The target is succinyl-diaminopimelate desuccinylase from an unclassified Halieaceae bacterium, possibly just one domain of it. The site is a helical surface with exposed hydrophobic side chains and charged residues around them.

Target sequence: MPACYVTGFAQGGGAIFNCTVNDVVSQGDVCDRLRQTEGLETLVLRCQPSPSLVEGNRDQEMKALQAFIEAPWMLLQAALGIPSCAQLRVVLELPQPTTDLTKSIESFWSCWLAAQNFDAEDTQCKVELRLLTEVPAGES

The starting design, a 64-residue minibinder with two helices: REELKKIRRILESGIEQLKKYERRAKKSKDEEKREYFRRIEEELQAAVNELGEKLKKIKEEEEQ

Folding the sequences together gives this model.
Amino acid sequence: MPACYVTGFAQGGGAIFNCTVNDVVSQGDVCDRLRQTEGLETLVLRCQPSPSLVEGNRDQEMKALQAFIEAPWMLLQAALGIPSCAQLRVVLELPQPTTDLTKSIESFWSCWLAAQNFDAEDTQCKVELRLLTEVPAGES
Amino acid sequence: REELKKIRRILESGIEQLKKYERRAKKSKDEEKREYFRRIEEELQAAVNELGEKLKKIKEEEEQ
């Protein structure tokens, strides 16, 4: 399973949570840890699997769906269940879409997040979608 | 197989969430909010349909 990197920051910007989701077991473990984490101000979900995704390769397309739909959905549902999630800033980071599949995935998130954010107002966290232009080696 | 089914359920859950938002806005008679959710739901449905076609192709290839 491709990796999703989960980083949480406290007020003031210090990292207090740093996990990797690369299978169903770690997905569950990280969701549980999110529910137990206190003092979380910002949560970043970076979904950046292997750059070798190839359209027409069914194994790679399934991995893309798992990395870009399943894992971030499950992590996001856990984050939305955190008490006081209205104070939480969430960022979903996806690679720039380069295939028909990844374009459809980006459309899904763009639409769903827009509606979620509009309904959330001040009662739930808002989720920012960020599209990565490349794998930035020095970005941190 | 089970992974395909889970992903399809997630896509369907996303649609149902937007339908809840639209129904809530209708009950509160907030027409601008209702129209906003209706438009977004149409766009989301299109994206879900496109993803559904990709899932169908993955399933068909497994059956060969």

Every structure and binding outcome here is predicted, and none is measured. Mutations are always in the binder, and each variant is compared with the parent, the best design so far.

## Variant 1

Binder I7 rests on target M62 and L65, and binder Y36 on target F118. What does I7F/Y36R do?

Predicted affinity is far lower, so the parent stays. F7 shifts to target L65, Q66 and E70, while R36 finds no steady partner. The new ring may fit poorly, or the lost aromatic packing may be costly.

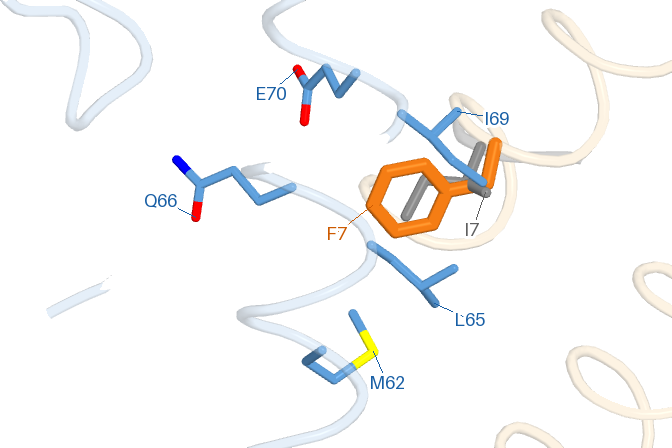
I7F near target M62, L65, Q66 and E70, with the old side chain gray, the new one orange and target residues blue. The close-ups each come from a single predicted structure, whose polar contacts are dashed; the text goes by what most predictions agree on, which may be fewer bonds.

## Variant 2

How does G14S/Q17M fare, when binder G14 only grazes target W73 and W112, and binder Q17 lies against W112?

It ranks about level and is not kept. Both new residues touch both tryptophans, and S14 also reaches target F108. Binder S13 leaves W73, perhaps offsetting any gain.

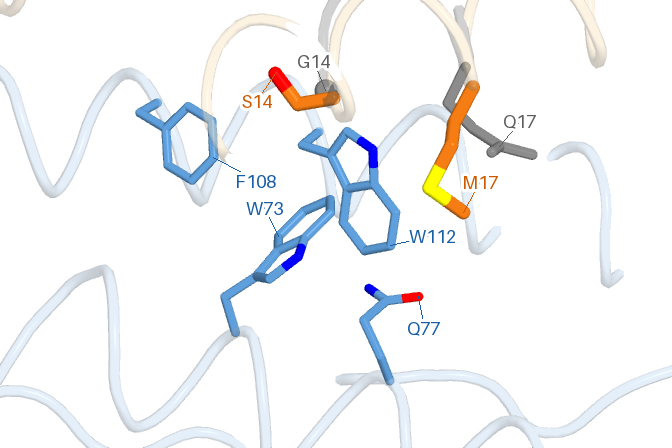
G14S/Q17M beside target W73, F108 and W112.

## Variant 3

Binder I10 contacts target E70 and W73, and binder L11 contacts target I69 and F108. What follows from I10M/L11Y?

The pair is predicted to be severely damaging and is dropped. No reliable binding arrangement emerges, so contacts cannot explain the result, though a tyrosine might crowd this hydrophobic patch.

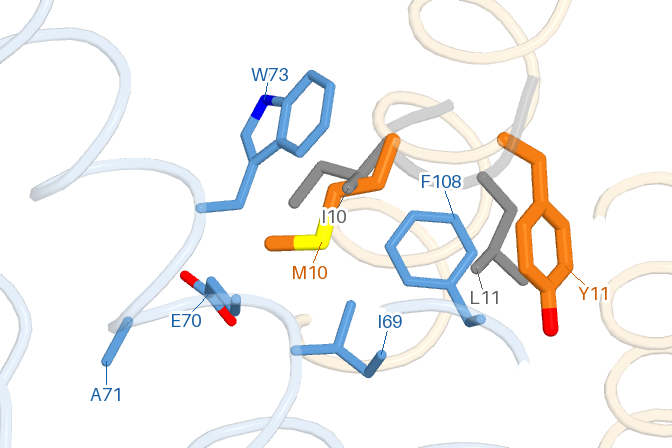
I10M/L11Y overlaid on the parent's pose, near target I69, E70, W73 and F108.

## Variant 4

Binder Y21 lies on target A115 and D119 and hydrogen-bonds to Q116, while binder I58 touches target R58. Where does Y21H/I58V rank?

It ranks worse, and the parent stands. H21 hydrogen-bonds to D119 instead, and V58 has no lasting target contact. Both side chains are smaller and may cover the site less well.

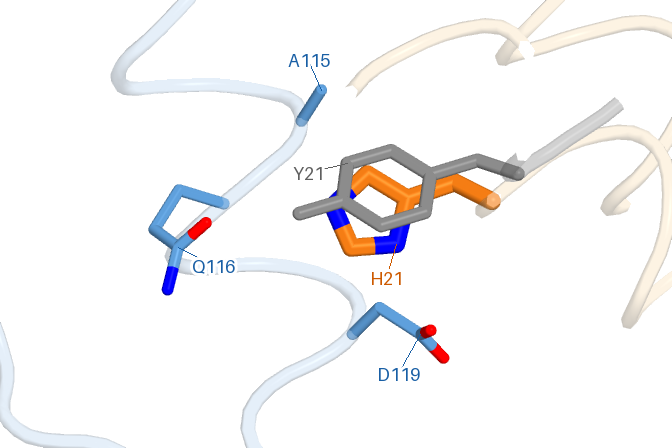
Y21H with target A115, Q116 and D119.

## Variant 5

What about Y21R/A47P, which changes the same tyrosine along with binder A47, a neighbor of target S107 and F108?

The modelled interaction gets stronger, making this the new parent. R21 hydrogen-bonds to target Q116 and the A115 backbone and lies against D119, whose charge should suit it. P47 keeps alanine's partners. Proline often disrupts helices, but its compact ring may fit snugly here.

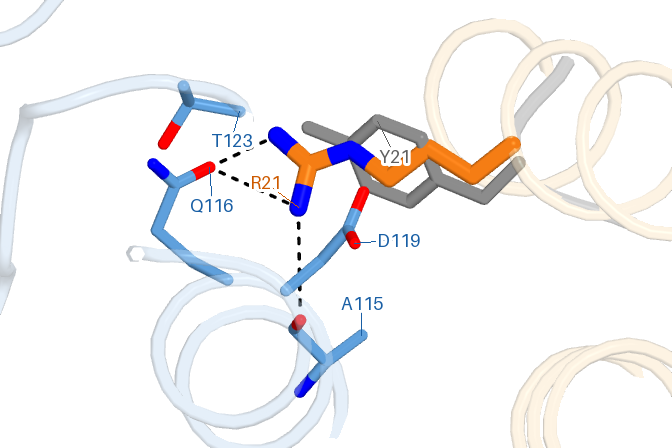
Y21R with target A115, Q116 and D119.

## Variant 6

Binder I10 sits on target E70 and W73, and the binder's G14 backbone now hydrogen-bonds to target W112. What is the effect of I10F/G14V?

It is computed to be strongly unfavorable and is discarded. Both new residues contact target W73 and F108, but binder L18 loses target A115 and binder E3 loses target M62. Added bulk may disturb how the helix sits.

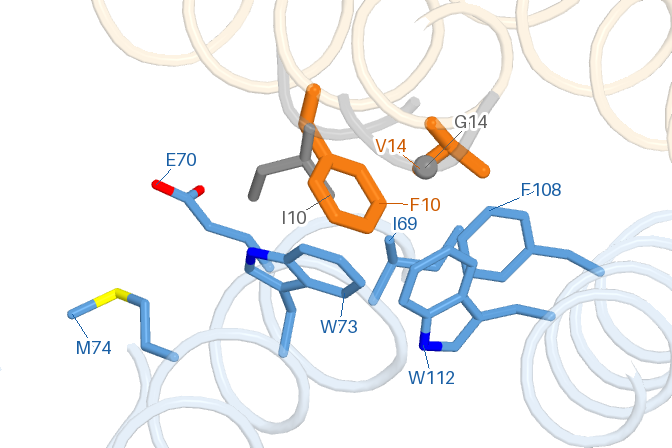
I10F/G14V among target I69, W73, F108 and W112.

## Variant 7

G14A/K54L changes that glycine and binder K54, which touches target L101 and forms a salt bridge with target E61. How does it compare?

Predicted affinity is higher, and both mutations carry forward. A14 nestles against target W73 and F108, while L54 keeps lysine's neighbors without the salt bridge. Alanine may fill a small gap and steady the helix, and leucine may suit L101. Their contributions cannot be separated.

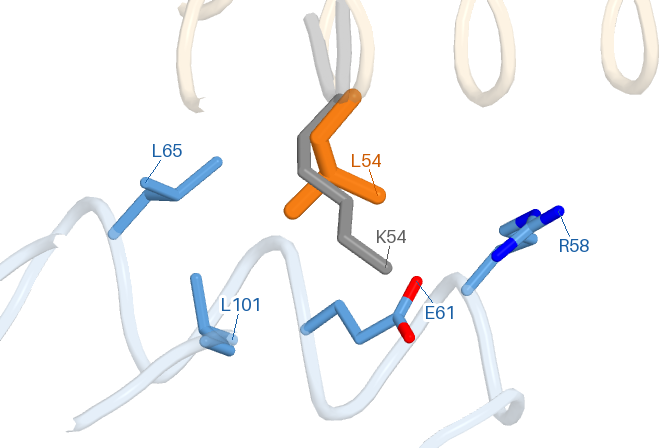
K54L beside target E61, L65 and L101.

## Variant 8

Binder R21 hydrogen-bonds to target Q116 and touches D119, and binder E50 hydrogen-bonds to target S104. What happens with R21Y/E50K?

The pair is predicted to be tolerated, with no clear gain, so the parent remains. Y21 keeps the Q116 bond, while K50 only brushes S104. Unless the effects cancel, neither arginine nor the S104 bond seems essential.

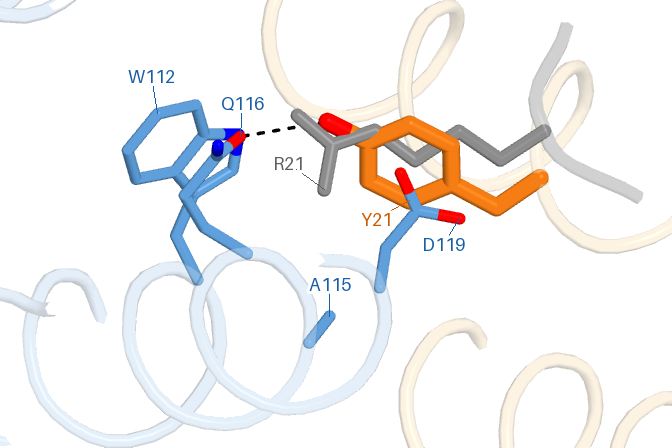
R21Y near target A115, Q116 and D119.

## Variant 9

Binder L11 rests on target F108, and binder E61 forms a salt bridge with target R58. How does L11S/E61Q fare?

The modelled interaction gets weaker, and the variant is set aside. S11 hardly reaches F108, and neutral Q61 touches R58 without a salt bridge. Either loss could be responsible.

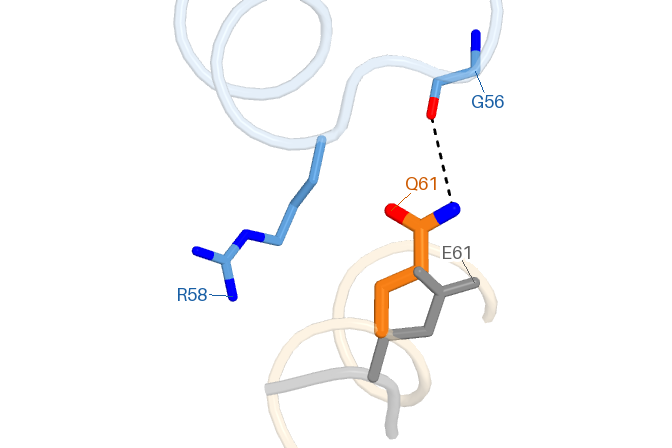
E61Q next to target G56 and R58.

## Variant 10

What does I10L/K33E do, given that binder I10 contacts target E70 and W73, while binder K33 touches target F118 and pairs with D119?

It ranks far worse and is dropped. L10 keeps its partners and adds target I69. E33 stays on F118 but loses the salt bridge. Repulsion from D119 is plausible, though leucine's different branching could also matter.

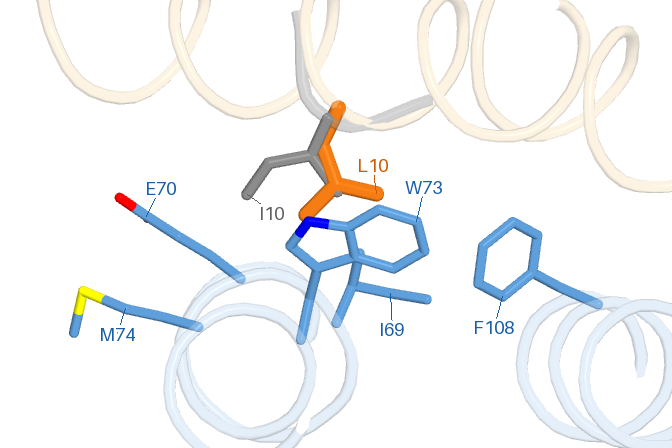
I10L among target I69, E70 and W73.

## Variant 11

Binder R1 has no steady target partner, and binder L55 touches target L65. What comes of R1N/L55F?

Predicted affinity is essentially unchanged, as is the choice of parent. N1 stays free and F55 still meets L65, suggesting room for a ring but little reward.

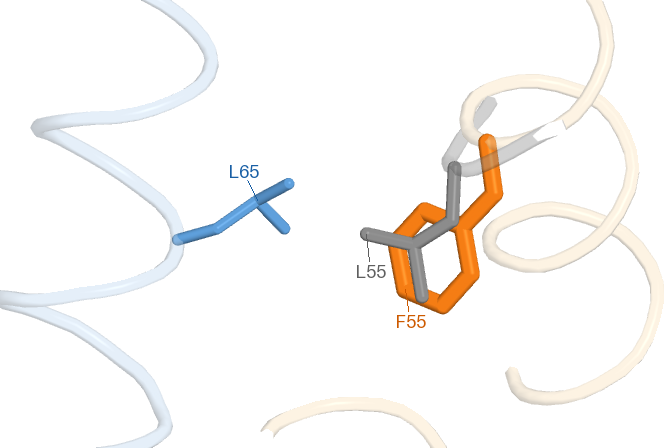
L55F against target L65.

## Variant 12

Binder K6 touches target M74 and forms a salt bridge with E70, while binder E32 has no lasting target contact. How does K6R/E32K rank?

It ranks better and becomes the parent. R6 keeps the E70 bridge and reaches target V24, and binder R21 gains a bridge to target D119. Arginine's reach may help, as might K32, which makes no steady contact but adds positive charge opposite a partly acidic site.

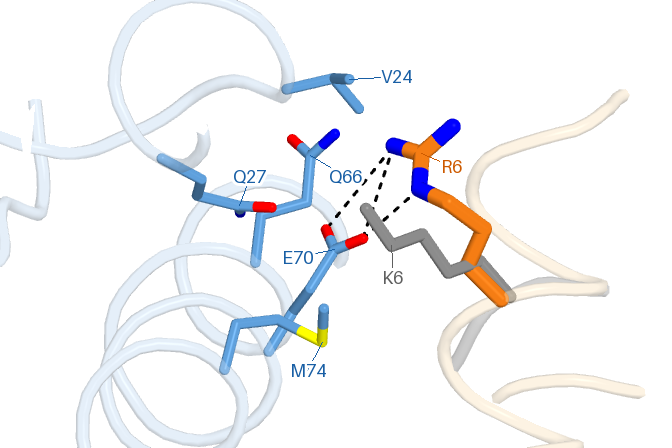
K6R with target V24, E70 and M74.

## Variant 13

R1Y/R6I replaces the binder's unpaired R1 and its R6, which contacts target V24 and E70. What is the result?

Predicted affinity is much lower, so the parent stays. Y1 finds no partner, and I6 touches only E70. The missing salt bridge and V24 contact are likely contributors.

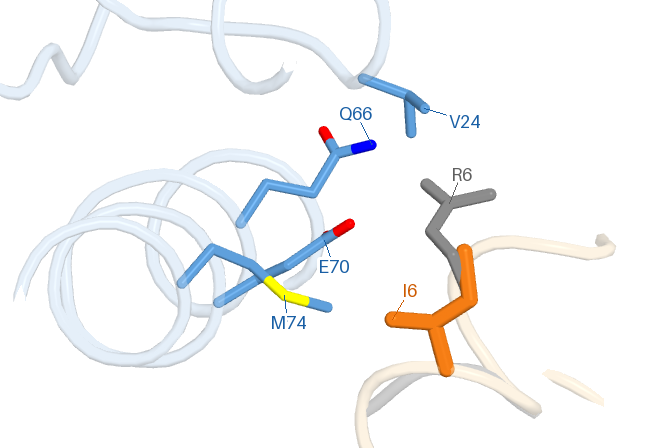
R6I near target V24 and E70.

## Variant 14

Binder R6 pairs with target E70, and binder E61 with target R58. Where does R6L/E61D land?

The change is computed to be unfavorable and is not kept. D61 preserves its salt bridge, whereas L6 loses both its bridge and target V24. This again points toward position 6, without isolating it.

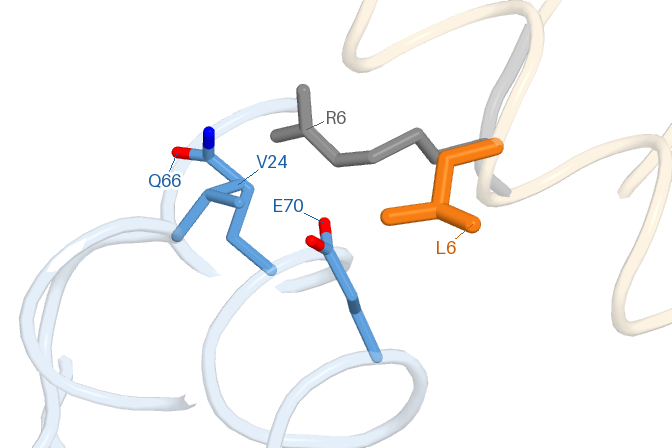
R6L near target V24 and E70.

## Variant 15

What follows from E3R/L11I, when binder E3 lies on target M62 and Q66, and binder L11 on target F108?

The modelled interaction gets far weaker, leaving the parent in place. R3 keeps the same neighbors, but both I11 and binder V48 lose F108. Isoleucine's shape may fit poorly, although the charge reversal could contribute.

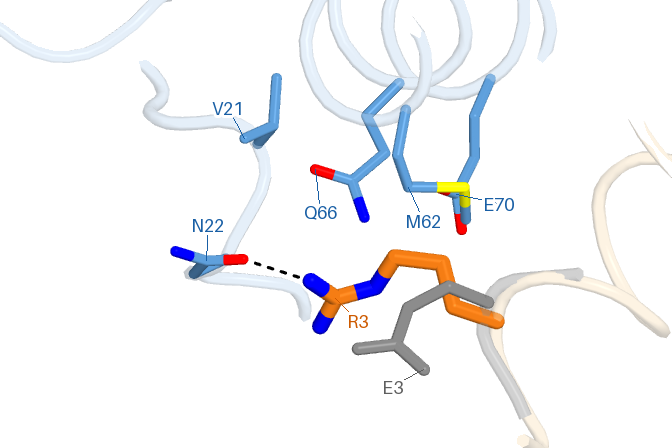
E3R beside target M62, Q66 and E70.

## Variant 16

Binder L18 contacts target W112 and A115, and binder K33 contacts target F118 and pairs with D119. How does L18G/K33Y compare?

It is predicted to be highly damaging and is discarded. The complex cannot be modelled with confidence, so any reason is tentative. Glycine removes a hydrophobic side chain and may loosen the helix, while tyrosine gives up the charge.

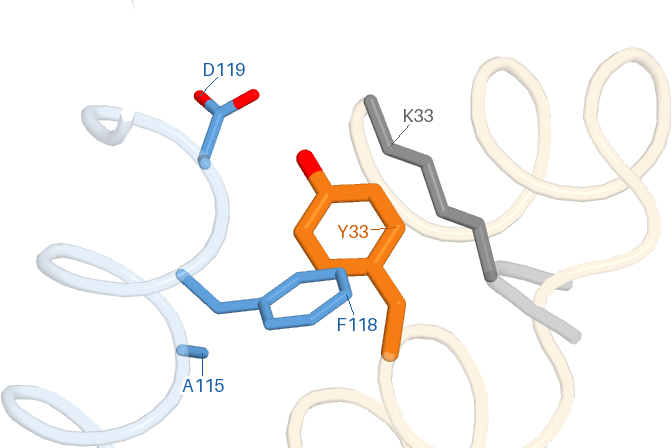
K33Y near target A115, F118 and D119.

## Variant 17

Binder R21 bonds to target A115, Q116 and D119, and binder P47 sits on target S107 and F108. What if R21Y/P47A restores the starting residues?

It ranks worse, so arginine and proline stay. Y21 keeps only the Q116 bond, and A47 touches the same residues as proline. Since R21Y was tolerated alongside E50K, proline may matter, though the contacts do not show why and the parent has since changed.

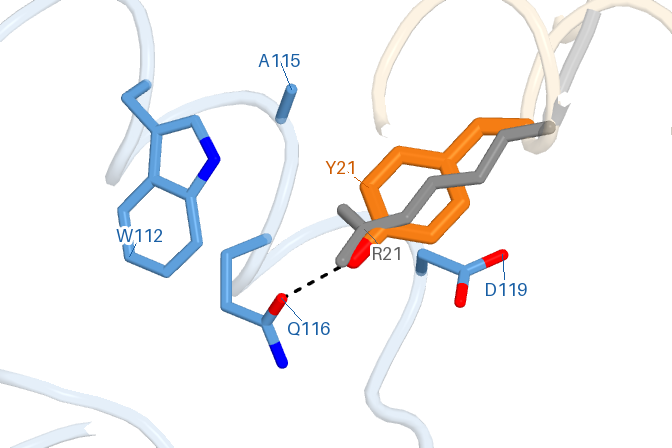
R21Y with target A115, Q116 and D119.

## Variant 18

Binder P47 lies against target S107 and F108, and binder E61 pairs with target R58. What does P47L/E61R do?

It is computed to be very unfavorable and is dropped. L47 trades F108 for target C111, while binder R61 leaves R58 to pair with target E61. Leucine may be too large here, and arginine may be repelled by R58.

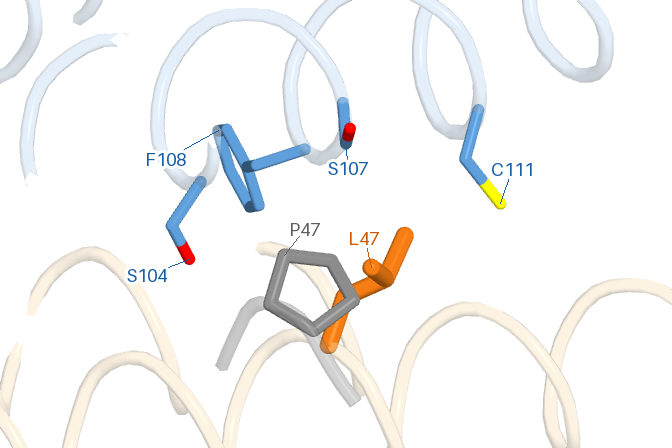
P47L among target S104, S107, F108 and C111.

## What the predictions favor

The best design is variant 12, carrying K6R/G14A/Y21R/E32K/A47P/K54L. It ranks far better than the start, with a confidently predicted interface.

Final sequence: REELKRIRRILESAIEQLKKRERRAKKSKDEKKREYFRRIEEELQAPVNELGELLKKIKEEEEQ

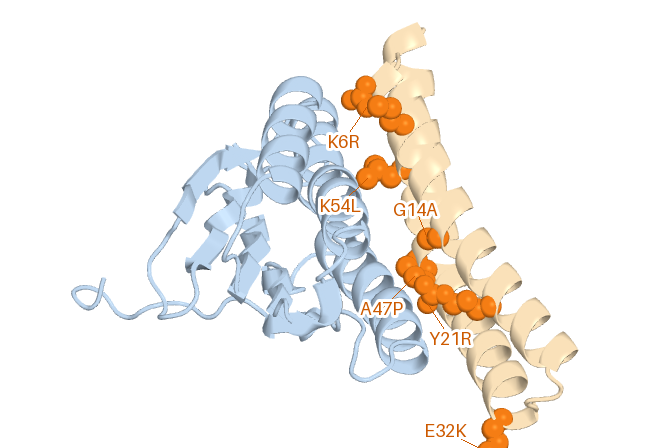
The final complex, with the target pale blue, the binder pale orange and side chains that differ from the start as orange spheres.

Mutations came in pairs, so preferences at single positions are inferences. The predictions favor a closely fitted hydrophobic center on target W73, F108 and W112, built from binder I10, L11 and L18, a small alanine at 14 and a compact proline at 47. Binder I7, L54 and L55 cover target L65, and binder Y36 and F37 meet target F118.

At the rim, they favor complementary charges: binder R6 for target E70, binder K33 and R21 for target D119, and an acidic residue at binder position 61 for target R58. Tyrosine at 21 can also be tolerated.

The predictions argue against extra bulk at binder positions 7, 10, 14 and 47, replacing the leucines at 11 and 18, and removing or reversing the charges at 6, 33 and 61.